# Shaping a nanobody against the Idiomarina protein IL0423

The binder covers a mixed surface on the UPF0102 protein IL0423 from Idiomarina. On one side, a largely helical stretch sets nonpolar side chains among charged ones. On the other, a strand runs into the C-terminal loop, offering aromatic rings, an aspartate and exposed backbone. Every structure and outcome here is a computed prediction, and none has been checked by experiment.

The target: MQEVVTGKRAELLSAEFLKKNNLTIICKNYRIDGGEVDIIARDGHYWVFCEVKFRDDESFAAVIEQIQPQQCRRIRYTARHYLLSNNIDEHTAAIRFDVIAIVGQPTKIEWFKDAF

The starting nanobody: EVQLVESGGGLVQPGGSLTLSCAASGFTSSINIRAWYRQAPGKKRELVAGITRGGSPYYADSVKGRFTISRDNAKNSVYLQMNSLRAEDTAVYYCAAMSVGLGPGERSGRYWGQGTLVTVSS

Computed backbone of the complex, before any changes:
């Protein structure tokens, strides 16, 4: 319950951050059986698939250490589904997988481009 | 089957500089994050700096402003430029790589080098 509410706020902050950095938000919470992508966006010619991570300031775990291979595989799988469903050839399209970390107090946003 | 080899460690005076290098070999195309960790005697191994394939760096607070991570994709190498070194920076520095395996025969995991010693002493 509390984690879901925190996750939605982190996604809102992340989407606003991406817009301020001139990305166009295409879809949020794209979900299939087997995976979900938190944010799908365009950065110029790139299709950007973003994972949003929220941590309280006191967790101290580095976001880089929090990137789990199984989760990355599910996100890439879901992204392929999105691309196929929209008639986008994954072999010719410019594709990027980013991580946005929202770190608590004070709120900091870290953007890790092409993180996986 | 990713191998990481560190170099560039040594003895340096406080205030001095060193550049660490880490060369990767093997199937490196799946590596998405390169990082430097360090472990001082009697302490836990800690993340010092990391860099994504897209060039986004991360630094531990204790080294921000003094250390710079960079990468050279043509050489499959990452570097840690360490400036304004202090005695507290004395440690064995380990290169690390993180990979996501997606296809048949591809492996996910974390890979480690053998370490290179940095000693900061008068």
């Amino acid at each position: 319950m509390q984690e879901v509410v925190t996750g939605k706020r982190a996604e809102l902050l992340s989407a606003e951050f991406l817009k301020k950095n001139n990305l166009t938000i295409i879809c949020k919470n794209y979900r299939i059986d087997g995976g979900e992508v938190d944010i799908i966006a365009r950065d110029g010619h790139y299709w950007v698939f973003c994972e949003v991570k929220f941590r309280d300031d006191e967790s101290f775990a580095a976001v880089i250490e929090q990137i789990q291979p199984q989760q990355c595989r599910r996100i890439r799988y879901t992204a392929r589904h999105y691309l196929l469903s929209n008639n986008i050839d994954e072999h010719t399209a410019a594709i990027r997988f980013d991580v946005i970390a929202i770190v608590g107090q004070p709120t900091k946003i870290e953007w890790f481009k092409d993180a996986f | 089957e990713v191998q990481l080899v560190e170099s560039g460690g040594g003895l340096v005076q406080p205030g001095g500089s060193l550049t660490l290098s880490c060369a990767a070999s093997g199937f490196t195309s799946s590596i998405n994050i390169r990082a430097w960790y360090r472990q001082a005697p009697g302490k836990k191994r800690e993340l010092v700096a990391g860099i994504t394939r897209g060039g986004s760096p991360y630094y531990a607070d204790s080294v921000k402003g003094r250390f710079t991570i960079s990468r050279d994709n043509a050489k499959n190498s990452v570097y840690l430029q360490m400036n304004s070194l202090r005695a507290e920076d004395t440690a064995v520095y380990y290169c690390a790589a993180m990979s996501v395996g997606l296809g048949p025969g591809e492996r996910s995991g974390r890979y480690w080098g053998q370490g290179t010693l940095v000693t900061v002493s008068s």

Numbering is sequential along each chain, with no antibody scheme. At the start, the binder's CDR2 loop lies along target residues Phe112 to Phe116, CDR3 covers the helical stretch from Pro69 to Arg76, and CDR1 touches both regions. Framework residues Tyr37 and Leu47 meet target Glu65. Each mutant is made from the best binder so far, called the working design.

Mutant 1. The binder is modified through p.Asn32Trp and p.Met98Phe, and its predicted affinity falls sharply. Binder Asn32 originally rests against target Ala115 and Phe116 and hydrogen bonds to the Ala115 backbone, while binder Met98 only grazes target Ile64. Tryptophan may be too bulky for this spot, but the mutant yields no reliable bound structure to check. The working design stays.

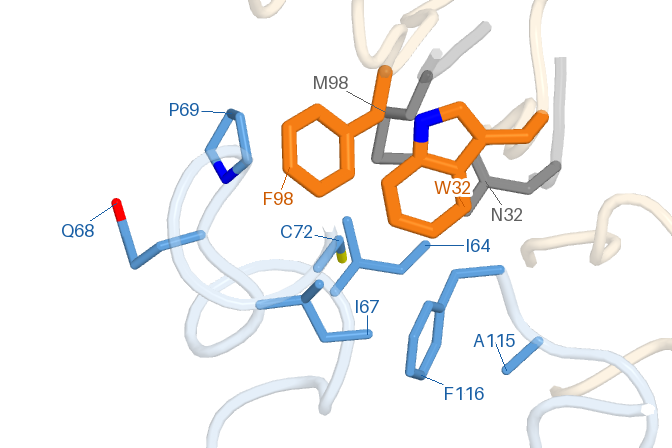
The p.Asn32Trp and p.Met98Phe substitutions, with old side chains gray, new ones orange, and target residues including Ile64, Ala115 and Phe116 blue. Throughout, dashed lines are the polar contacts of just the one model drawn; only those that persist from model to model count as bonds in the text.

Mutant 2. Within the binder, p.Ser108Glu and p.Arg110Tyr hardly alter predicted affinity. In CDR3, Glu108 keeps serine's contact with target Pro69, reaches Gln70 and forms a salt bridge with Arg73. Binder Tyr110 leans on target Pro69, giving up arginine's hydrogen bond to the Glu65 backbone. CDR2 also loses hydrogen bonds to target Lys113, so gains and losses may cancel. Neither substitution is kept.

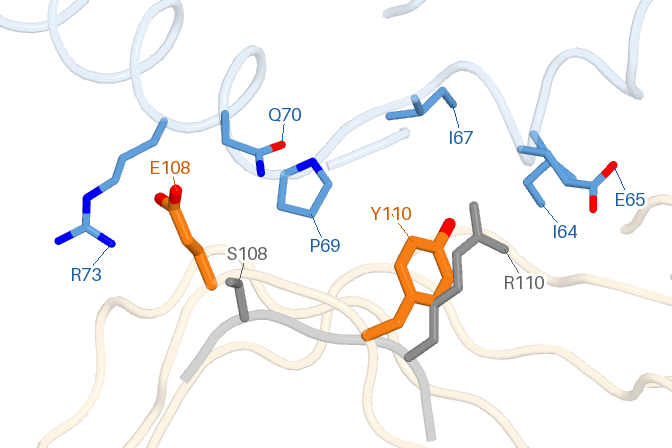
The p.Ser108Glu and p.Arg110Tyr substitutions with target Glu65, Pro69, Gln70 and Arg73.

Mutant 3. Modeling suggests that, upon p.Leu102Val and p.Arg110Asn, the binder loses affinity. Binder Leu102 normally lies against target Arg73 and Arg76, and binder Arg110 reaches the backbone of target Glu65. Both replacements are shorter and might fall short of these partners, although the mutant's placement is too uncertain to tell. Both are dropped.

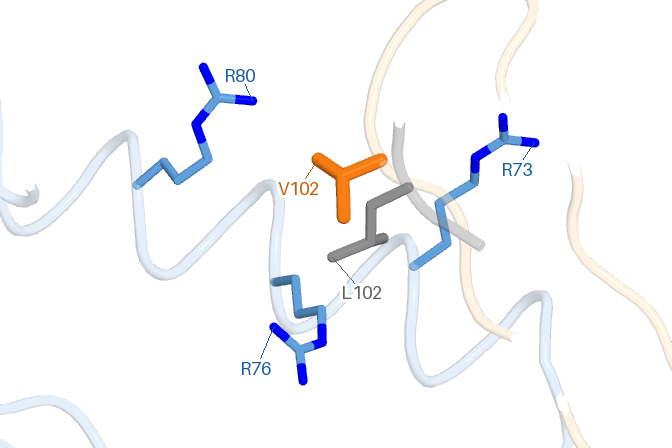
The p.Leu102Val substitution with target Arg73, Arg76 and Arg80.

Mutant 4. Together, p.Tyr58Phe and p.Met98Leu seem to diminish predicted affinity. Without its hydroxyl, the CDR2 ring still meets target Ile64 and adds Ala61 and Phe112. Binder Leu98, however, finds no lasting partner, and binder Ile33 comes away from target Ile64. A ring that touches more residues does not guarantee a better interface, and the pair is rejected.

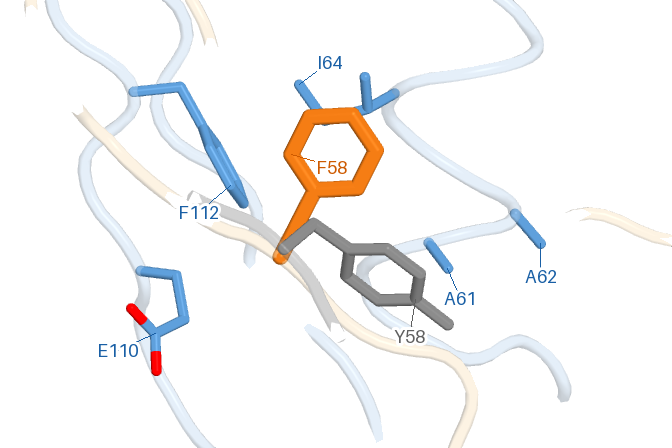
The p.Tyr58Phe substitution with target Ala61, Ile64 and Phe112.

Mutant 5. Benchmarked against the working design, the mutant with p.Gly54His, p.Ser56Gly, p.Leu102His and p.Arg110Gln ranks far lower for predicted binding. Glycine removes the side chain of binder Ser56, a residue that touches target Phe112 and hydrogen bonds to the Lys113 backbone. The CDR3 residues facing target Glu65, Arg73 and Arg76 change too. No dependable complex emerges to separate these effects, and all are discarded.

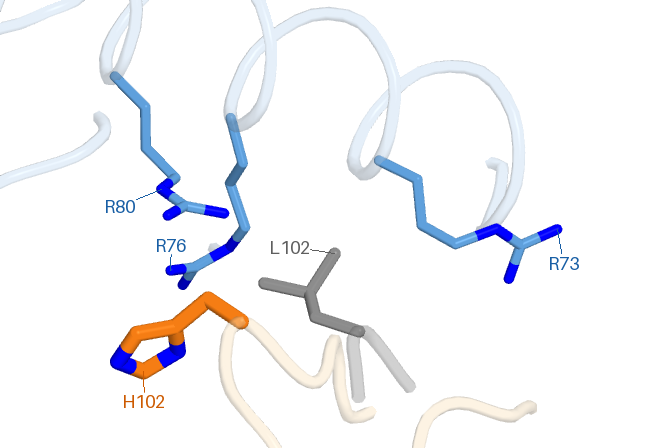
The p.Leu102His substitution with target Arg73, Arg76 and Arg80.

Mutant 6. The binder takes on p.Gly54Arg, p.Pro57Ala, p.Ser99Ala and p.Arg107Tyr, and its computed affinity falls. Where glycine only skims the surface, binder Arg54 forms a salt bridge with target Asp114 and a hydrogen bond with Tyr46. The other edited positions make little contact either way. Meanwhile, binder Tyr37 loses its bond to target Glu65, and binder Thr52 leaves target Phe112, so the new salt bridge may come at the expense of the surrounding fit. The working design stands.

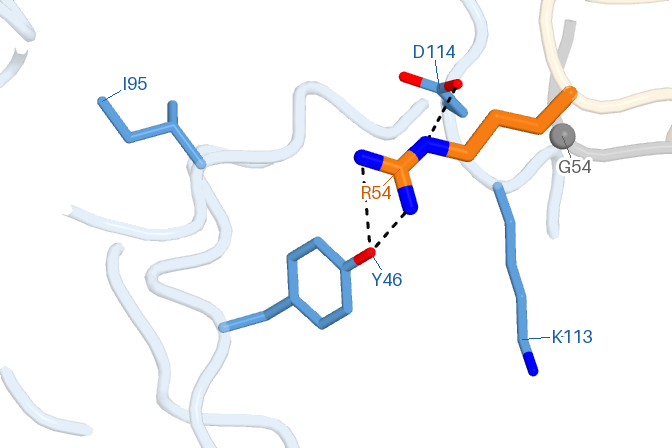
The p.Gly54Arg substitution with target Tyr46, Lys113 and Asp114.

Mutant 7. Within the binder, p.Arg34Met and p.Met98Phe leave predicted affinity about the same. Binder Phe98 settles against target Ile64, which methionine only brushes, while position 34 stays off the target. Neither is kept, but the comparison is useful: phenylalanine is tolerated here, which points to tryptophan as the likelier problem in mutant 1.

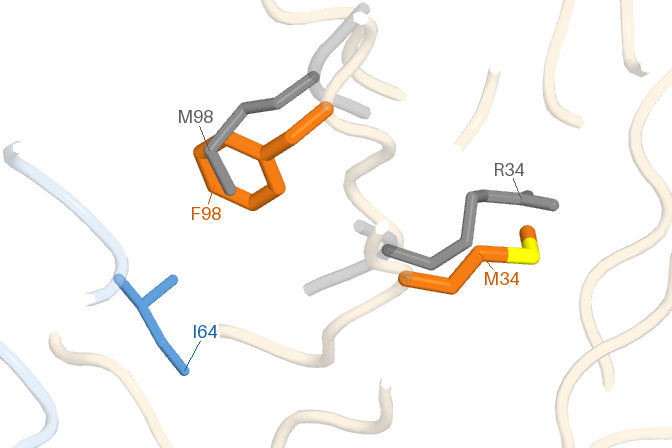
The p.Met98Phe and p.Arg34Met substitutions with target Ile64.

Mutant 8. The pairing of p.Ile51Gly and p.Gly54Tyr appears to weaken modeled binding. Binder Tyr54 makes fuller contact with target Asp114 than glycine does, but binder Ile33 shifts from target Ile64 to Ile67, and binder Thr52 leaves target Phe112. Position 51 has no stable target contact in either form, though removing its side chain could loosen CDR2 from within. Both substitutions are dropped.

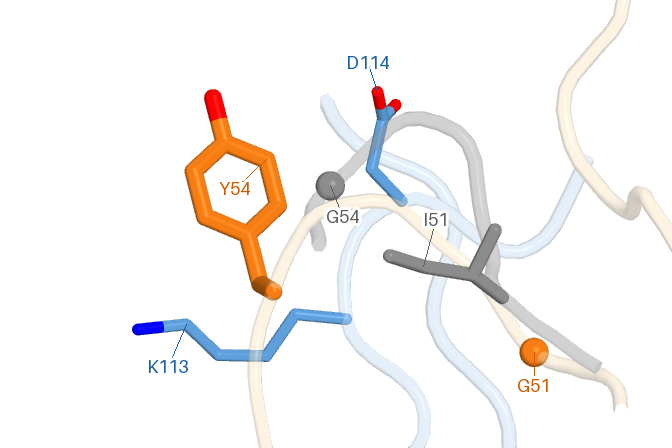
The p.Gly54Tyr and p.Ile51Gly substitutions with target Lys113 and Asp114.

Mutant 9. Set against the working design, the mutant with p.Ile33Tyr, p.Ser99Ile, p.Val100Met and p.Leu102Gln ranks much lower for predicted binding. Beforehand, binder Ile33 sits on target Ile64, and binder Val100 on target Pro69 and Cys72. Larger side chains may crowd these nonpolar contacts, but without a trustworthy bound structure that remains a guess. Nothing carries forward.

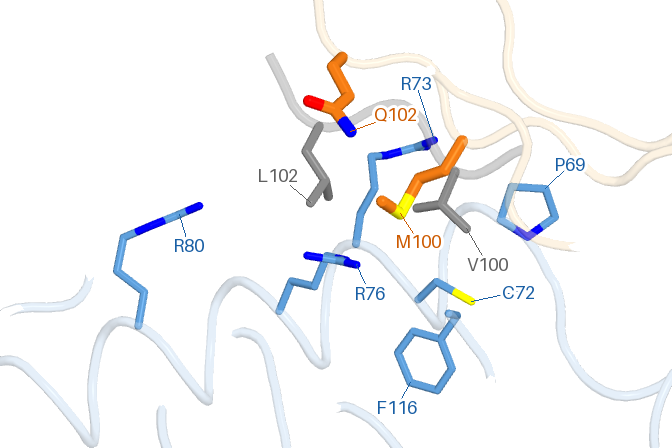
The p.Val100Met and p.Leu102Gln substitutions with target Pro69, Cys72, Arg73 and Arg76.

Mutant 10. The binder is altered through p.Ile33Leu, p.Thr52Asp, p.Gly54Asp and p.Ser56Thr, and its predicted affinity drops steeply. Binder Thr52 ordinarily nestles against target Phe112 and Ala115 and bonds to the Lys113 backbone. The new aspartates would bring negative charge to this partly nonpolar patch, close to target Asp114. Repulsion and the cost of burying charge are plausible causes, though the mutant cannot be placed reliably. It is set aside.

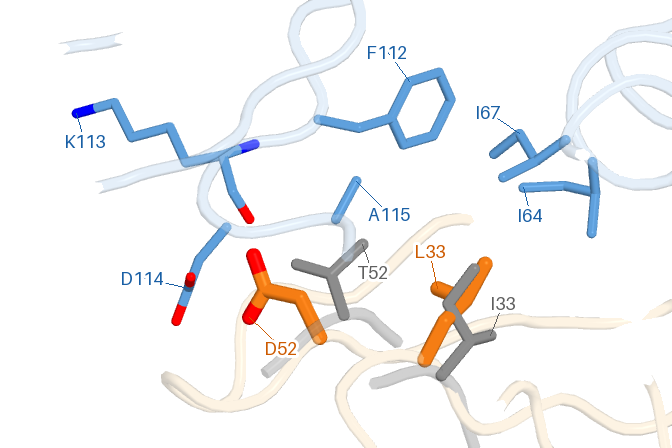
The p.Thr52Asp and p.Ile33Leu substitutions with target Ile64, Phe112, Lys113, Asp114 and Ala115.

Mutant 11. Within the binder, p.Asn32Gly and p.Ile33Leu increase predicted affinity. In CDR1, Gly32 gives up asparagine's contacts with target Ala115 and Phe116, and Leu33 meets target Ile67 in place of Ile64. Binder Arg53 now touches target Phe116, binder Gly54 forms a backbone hydrogen bond with target Asp114, and binder Met98 reaches target Pro69, although CDR2 loses bonds to target Lys113. Less bulk at position 32 may let the loops settle differently. This mutant becomes the working design.

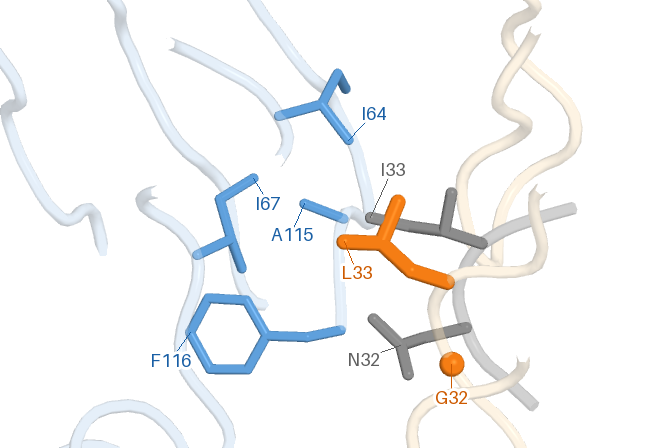
The p.Ile33Leu and p.Asn32Gly substitutions with target Ile64, Ile67, Ala115 and Phe116.

Mutant 12. Combining p.Met98Phe and p.Arg110Trp seems to enhance predicted affinity. Binder Met98 by now touches target Ile67, Pro69 and Cys72, and the phenylalanine ring instead spans Ile67, Gln68 and Pro69. Binder Trp110 forfeits arginine's bond to the target Ile67 backbone without finding a stable partner, while CDR2 regains hydrogen bonding to target Lys113. Since Phe98 brings no evident gain in mutant 7, the benefit may depend on Trp110 or the altered CDR1. Both substitutions join the working design.

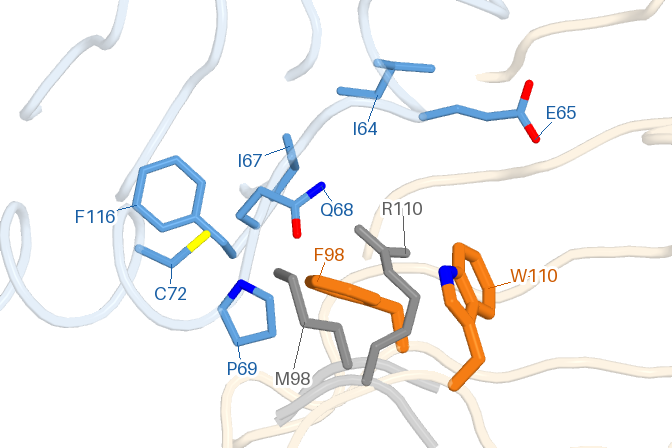
The p.Met98Phe and p.Arg110Trp substitutions with target Ile67, Gln68, Pro69 and Cys72.

Mutant 13. Modeling suggests that, upon p.Leu33Ile and p.Pro57Thr, the binder roughly retains its affinity. In the current working design, binder Leu33 rests on target Ile64, whereas isoleucine meets target Ala115. Binder position 57 only brushes target Phe112 in either form. This looks like an even trade of nonpolar contacts, and the working design is unchanged.

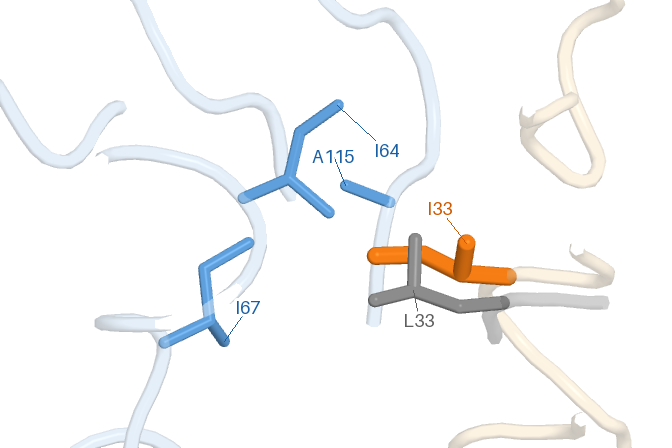
The p.Leu33Ile substitution with target Ile64, Ile67 and Ala115.

Mutant 14. Introducing p.Gly54Pro and p.Leu102Val appears to diminish computed affinity severely. Binder Gly54 shares a backbone hydrogen bond with target Lys113, and proline, with its constrained ring and no amide hydrogen, could disrupt that arrangement. Valine also shortens the side chain lying on target Arg76. No convincing complex shows which matters more, and both are rejected.

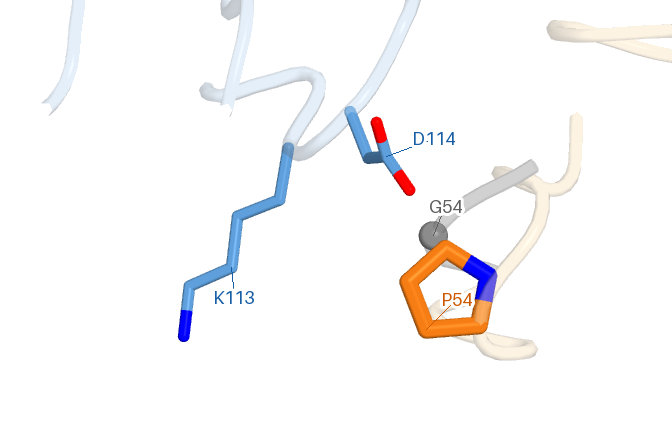
The p.Gly54Pro substitution with target Lys113 and Asp114.

Mutant 15. Benchmarked against the working design, the mutant with p.Arg34Met and p.Gly103Asp ranks about equally for predicted binding. Neither position holds a lasting target contact before or after. Elsewhere, binder Phe98 exchanges target Gln68 for Cys72 and Phe116, while binder Tyr58 leaves target Phe112. These shifts apparently balance, and the pair is not adopted.

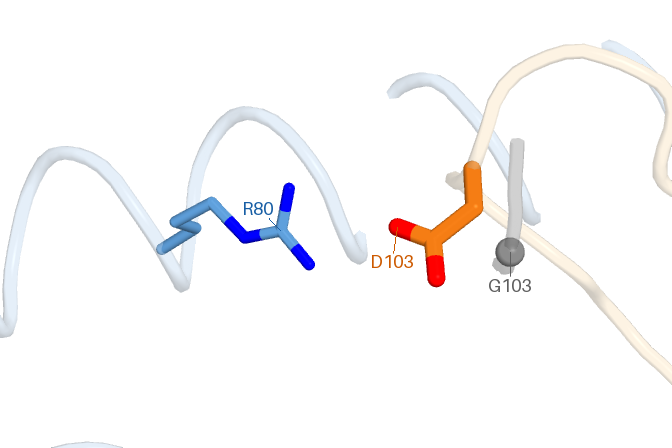
The p.Gly103Asp substitution with target Arg80, the old binder overlaid on the new pose.

Mutant 16. The binder is modified through p.Arg34Met and p.Gly55Arg, and its predicted affinity holds roughly steady. Neither the old residues nor the new ones engage the target consistently, which may explain why position 55 accepts a large charged side chain despite lying within CDR2. The working design stays.

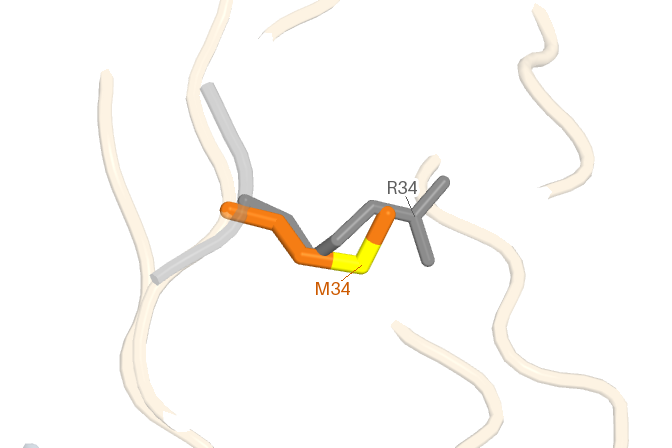
The p.Arg34Met substitution, with no target residue near enough to draw.

Mutant 17. Within the binder, p.Ser56Met and p.Val100Trp greatly decrease predicted affinity. In the working design, binder Ser56 hydrogen bonds to the backbone of target Trp111 and Lys113, and binder Val100 fits against target Cys72 and Arg73. Methionine lacks serine's hydroxyl, and tryptophan may be too large to sit against the helix. Either could be responsible, as the mutant has no well-defined binding mode. Both are discarded.

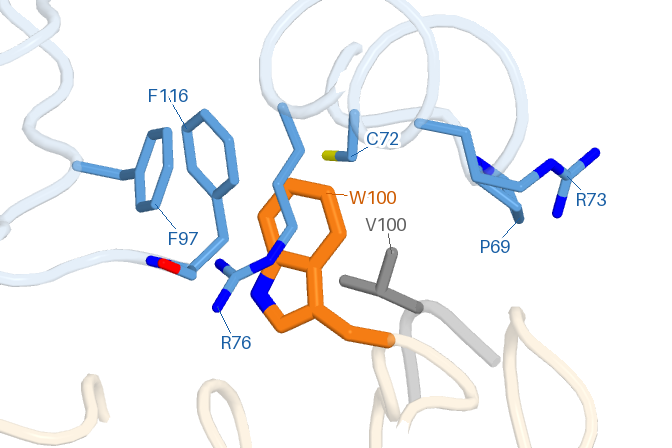
The p.Val100Trp substitution with target Pro69, Cys72, Arg73 and Arg76.

Mutant 18. Modeling suggests that, upon p.Leu33Ile, p.Arg34Met, p.Leu102Arg and p.Gly103Asp, the binder gains affinity. Binder Ile33 keeps leucine's contact with target Ile64 and adds Ala115. Binder position 102 lets go of target Arg76, which binder Val100 picks up, and binder Trp110 reaches target Ile64. The other substitutions appear in neutral mutants 13 and 15, suggesting that p.Leu102Arg or the combination matters. Contacts explain this only partly, since binder Met34, Arg102 and Asp103 have no consistent target partner. All four enter the working design.

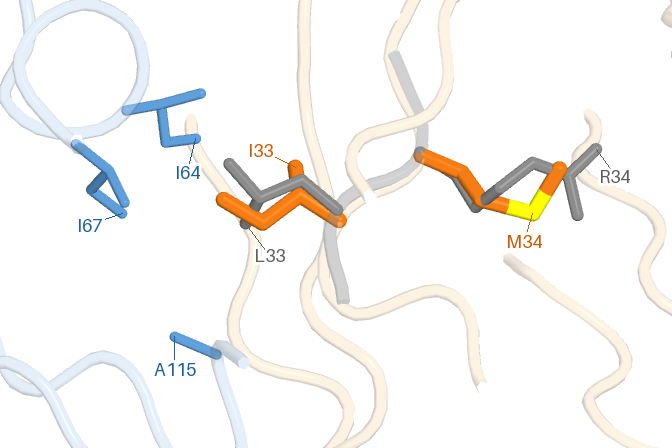
The p.Leu33Ile and p.Arg34Met substitutions with target Ile64, Ile67 and Ala115.

Mutant 19. Together, p.Tyr58Phe and p.Ser108Gly seem to reduce predicted affinity sharply. The ring at binder position 58 moves from target Ile64 to Phe112, and binder Gly108 loses serine's hydrogen bond to target Arg73. CDR2 also loses backbone anchoring, from Gly54 to target Lys113 and from Ser56 to target Trp111. Either missing hydroxyl could contribute, and neither substitution is kept.

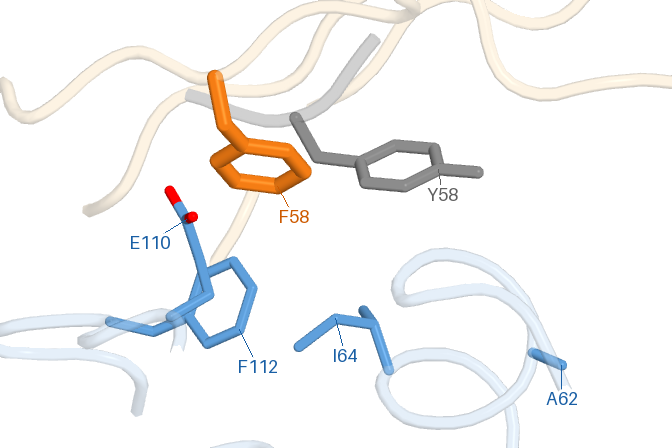
The p.Tyr58Phe substitution with target Ala62, Ile64, Glu110 and Phe112.

The best design overall is mutant 18, which has a confidently modeled interface and ranks far above the start for predicted binding. It carries p.Asn32Gly, p.Arg34Met, p.Met98Phe, p.Leu102Arg, p.Gly103Asp and p.Arg110Trp, with position 33 back at its original isoleucine.

The final nanobody: EVQLVESGGGLVQPGGSLTLSCAASGFTSSIGIMAWYRQAPGKKRELVAGITRGGSPYYADSVKGRFTISRDNAKNSVYLQMNSLRAEDTAVYYCAAFSVGRDPGERSGWYWGQGTLVTVSS

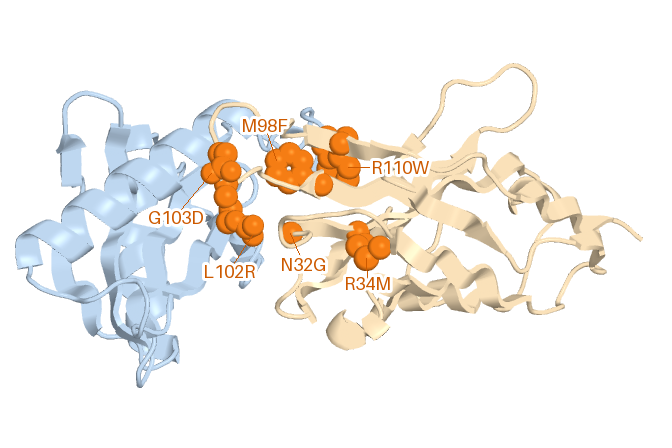
The whole final complex, with the target pale blue, the binder pale orange and side chains that differ from the start as orange spheres.

Along the target's C-terminal strand and loop, the predictions favor a CDR2 that lies close enough to hydrogen bond with the backbone. Small hydroxyl-bearing residues, binder Thr52 and Ser56, do this while touching target Phe112. Binder Gly54 adds backbone pairing, and binder Arg53 supplies a positive partner for target Asp114.

On the helical side, the predictions favor nonpolar and aromatic cover. Binder Ile33, Tyr58 and Trp110 gather around target Ile64, and framework Leu47 rests on target Glu65. The ring of binder Phe98 lies across target Ile67, Pro69 and Cys72, compact binder Val100 fits against target Cys72, Arg73 and Arg76, and binder Ser108 offers that same Arg73 a hydrogen bond. Glycine appears to suit binder position 32, while positions 34, 55 and 103 tolerate change.

The predictions disfavor bulk at binder positions 32 and 100, acidic residues facing target Asp114, and replacement of binder Gly54, Ser56 or Tyr58. Each warning is an inference, because every mutant changes more than one residue. Across the series, the favored designs keep CDR2 close to the target's backbone while adjusting the nonpolar fit of the loops beside it.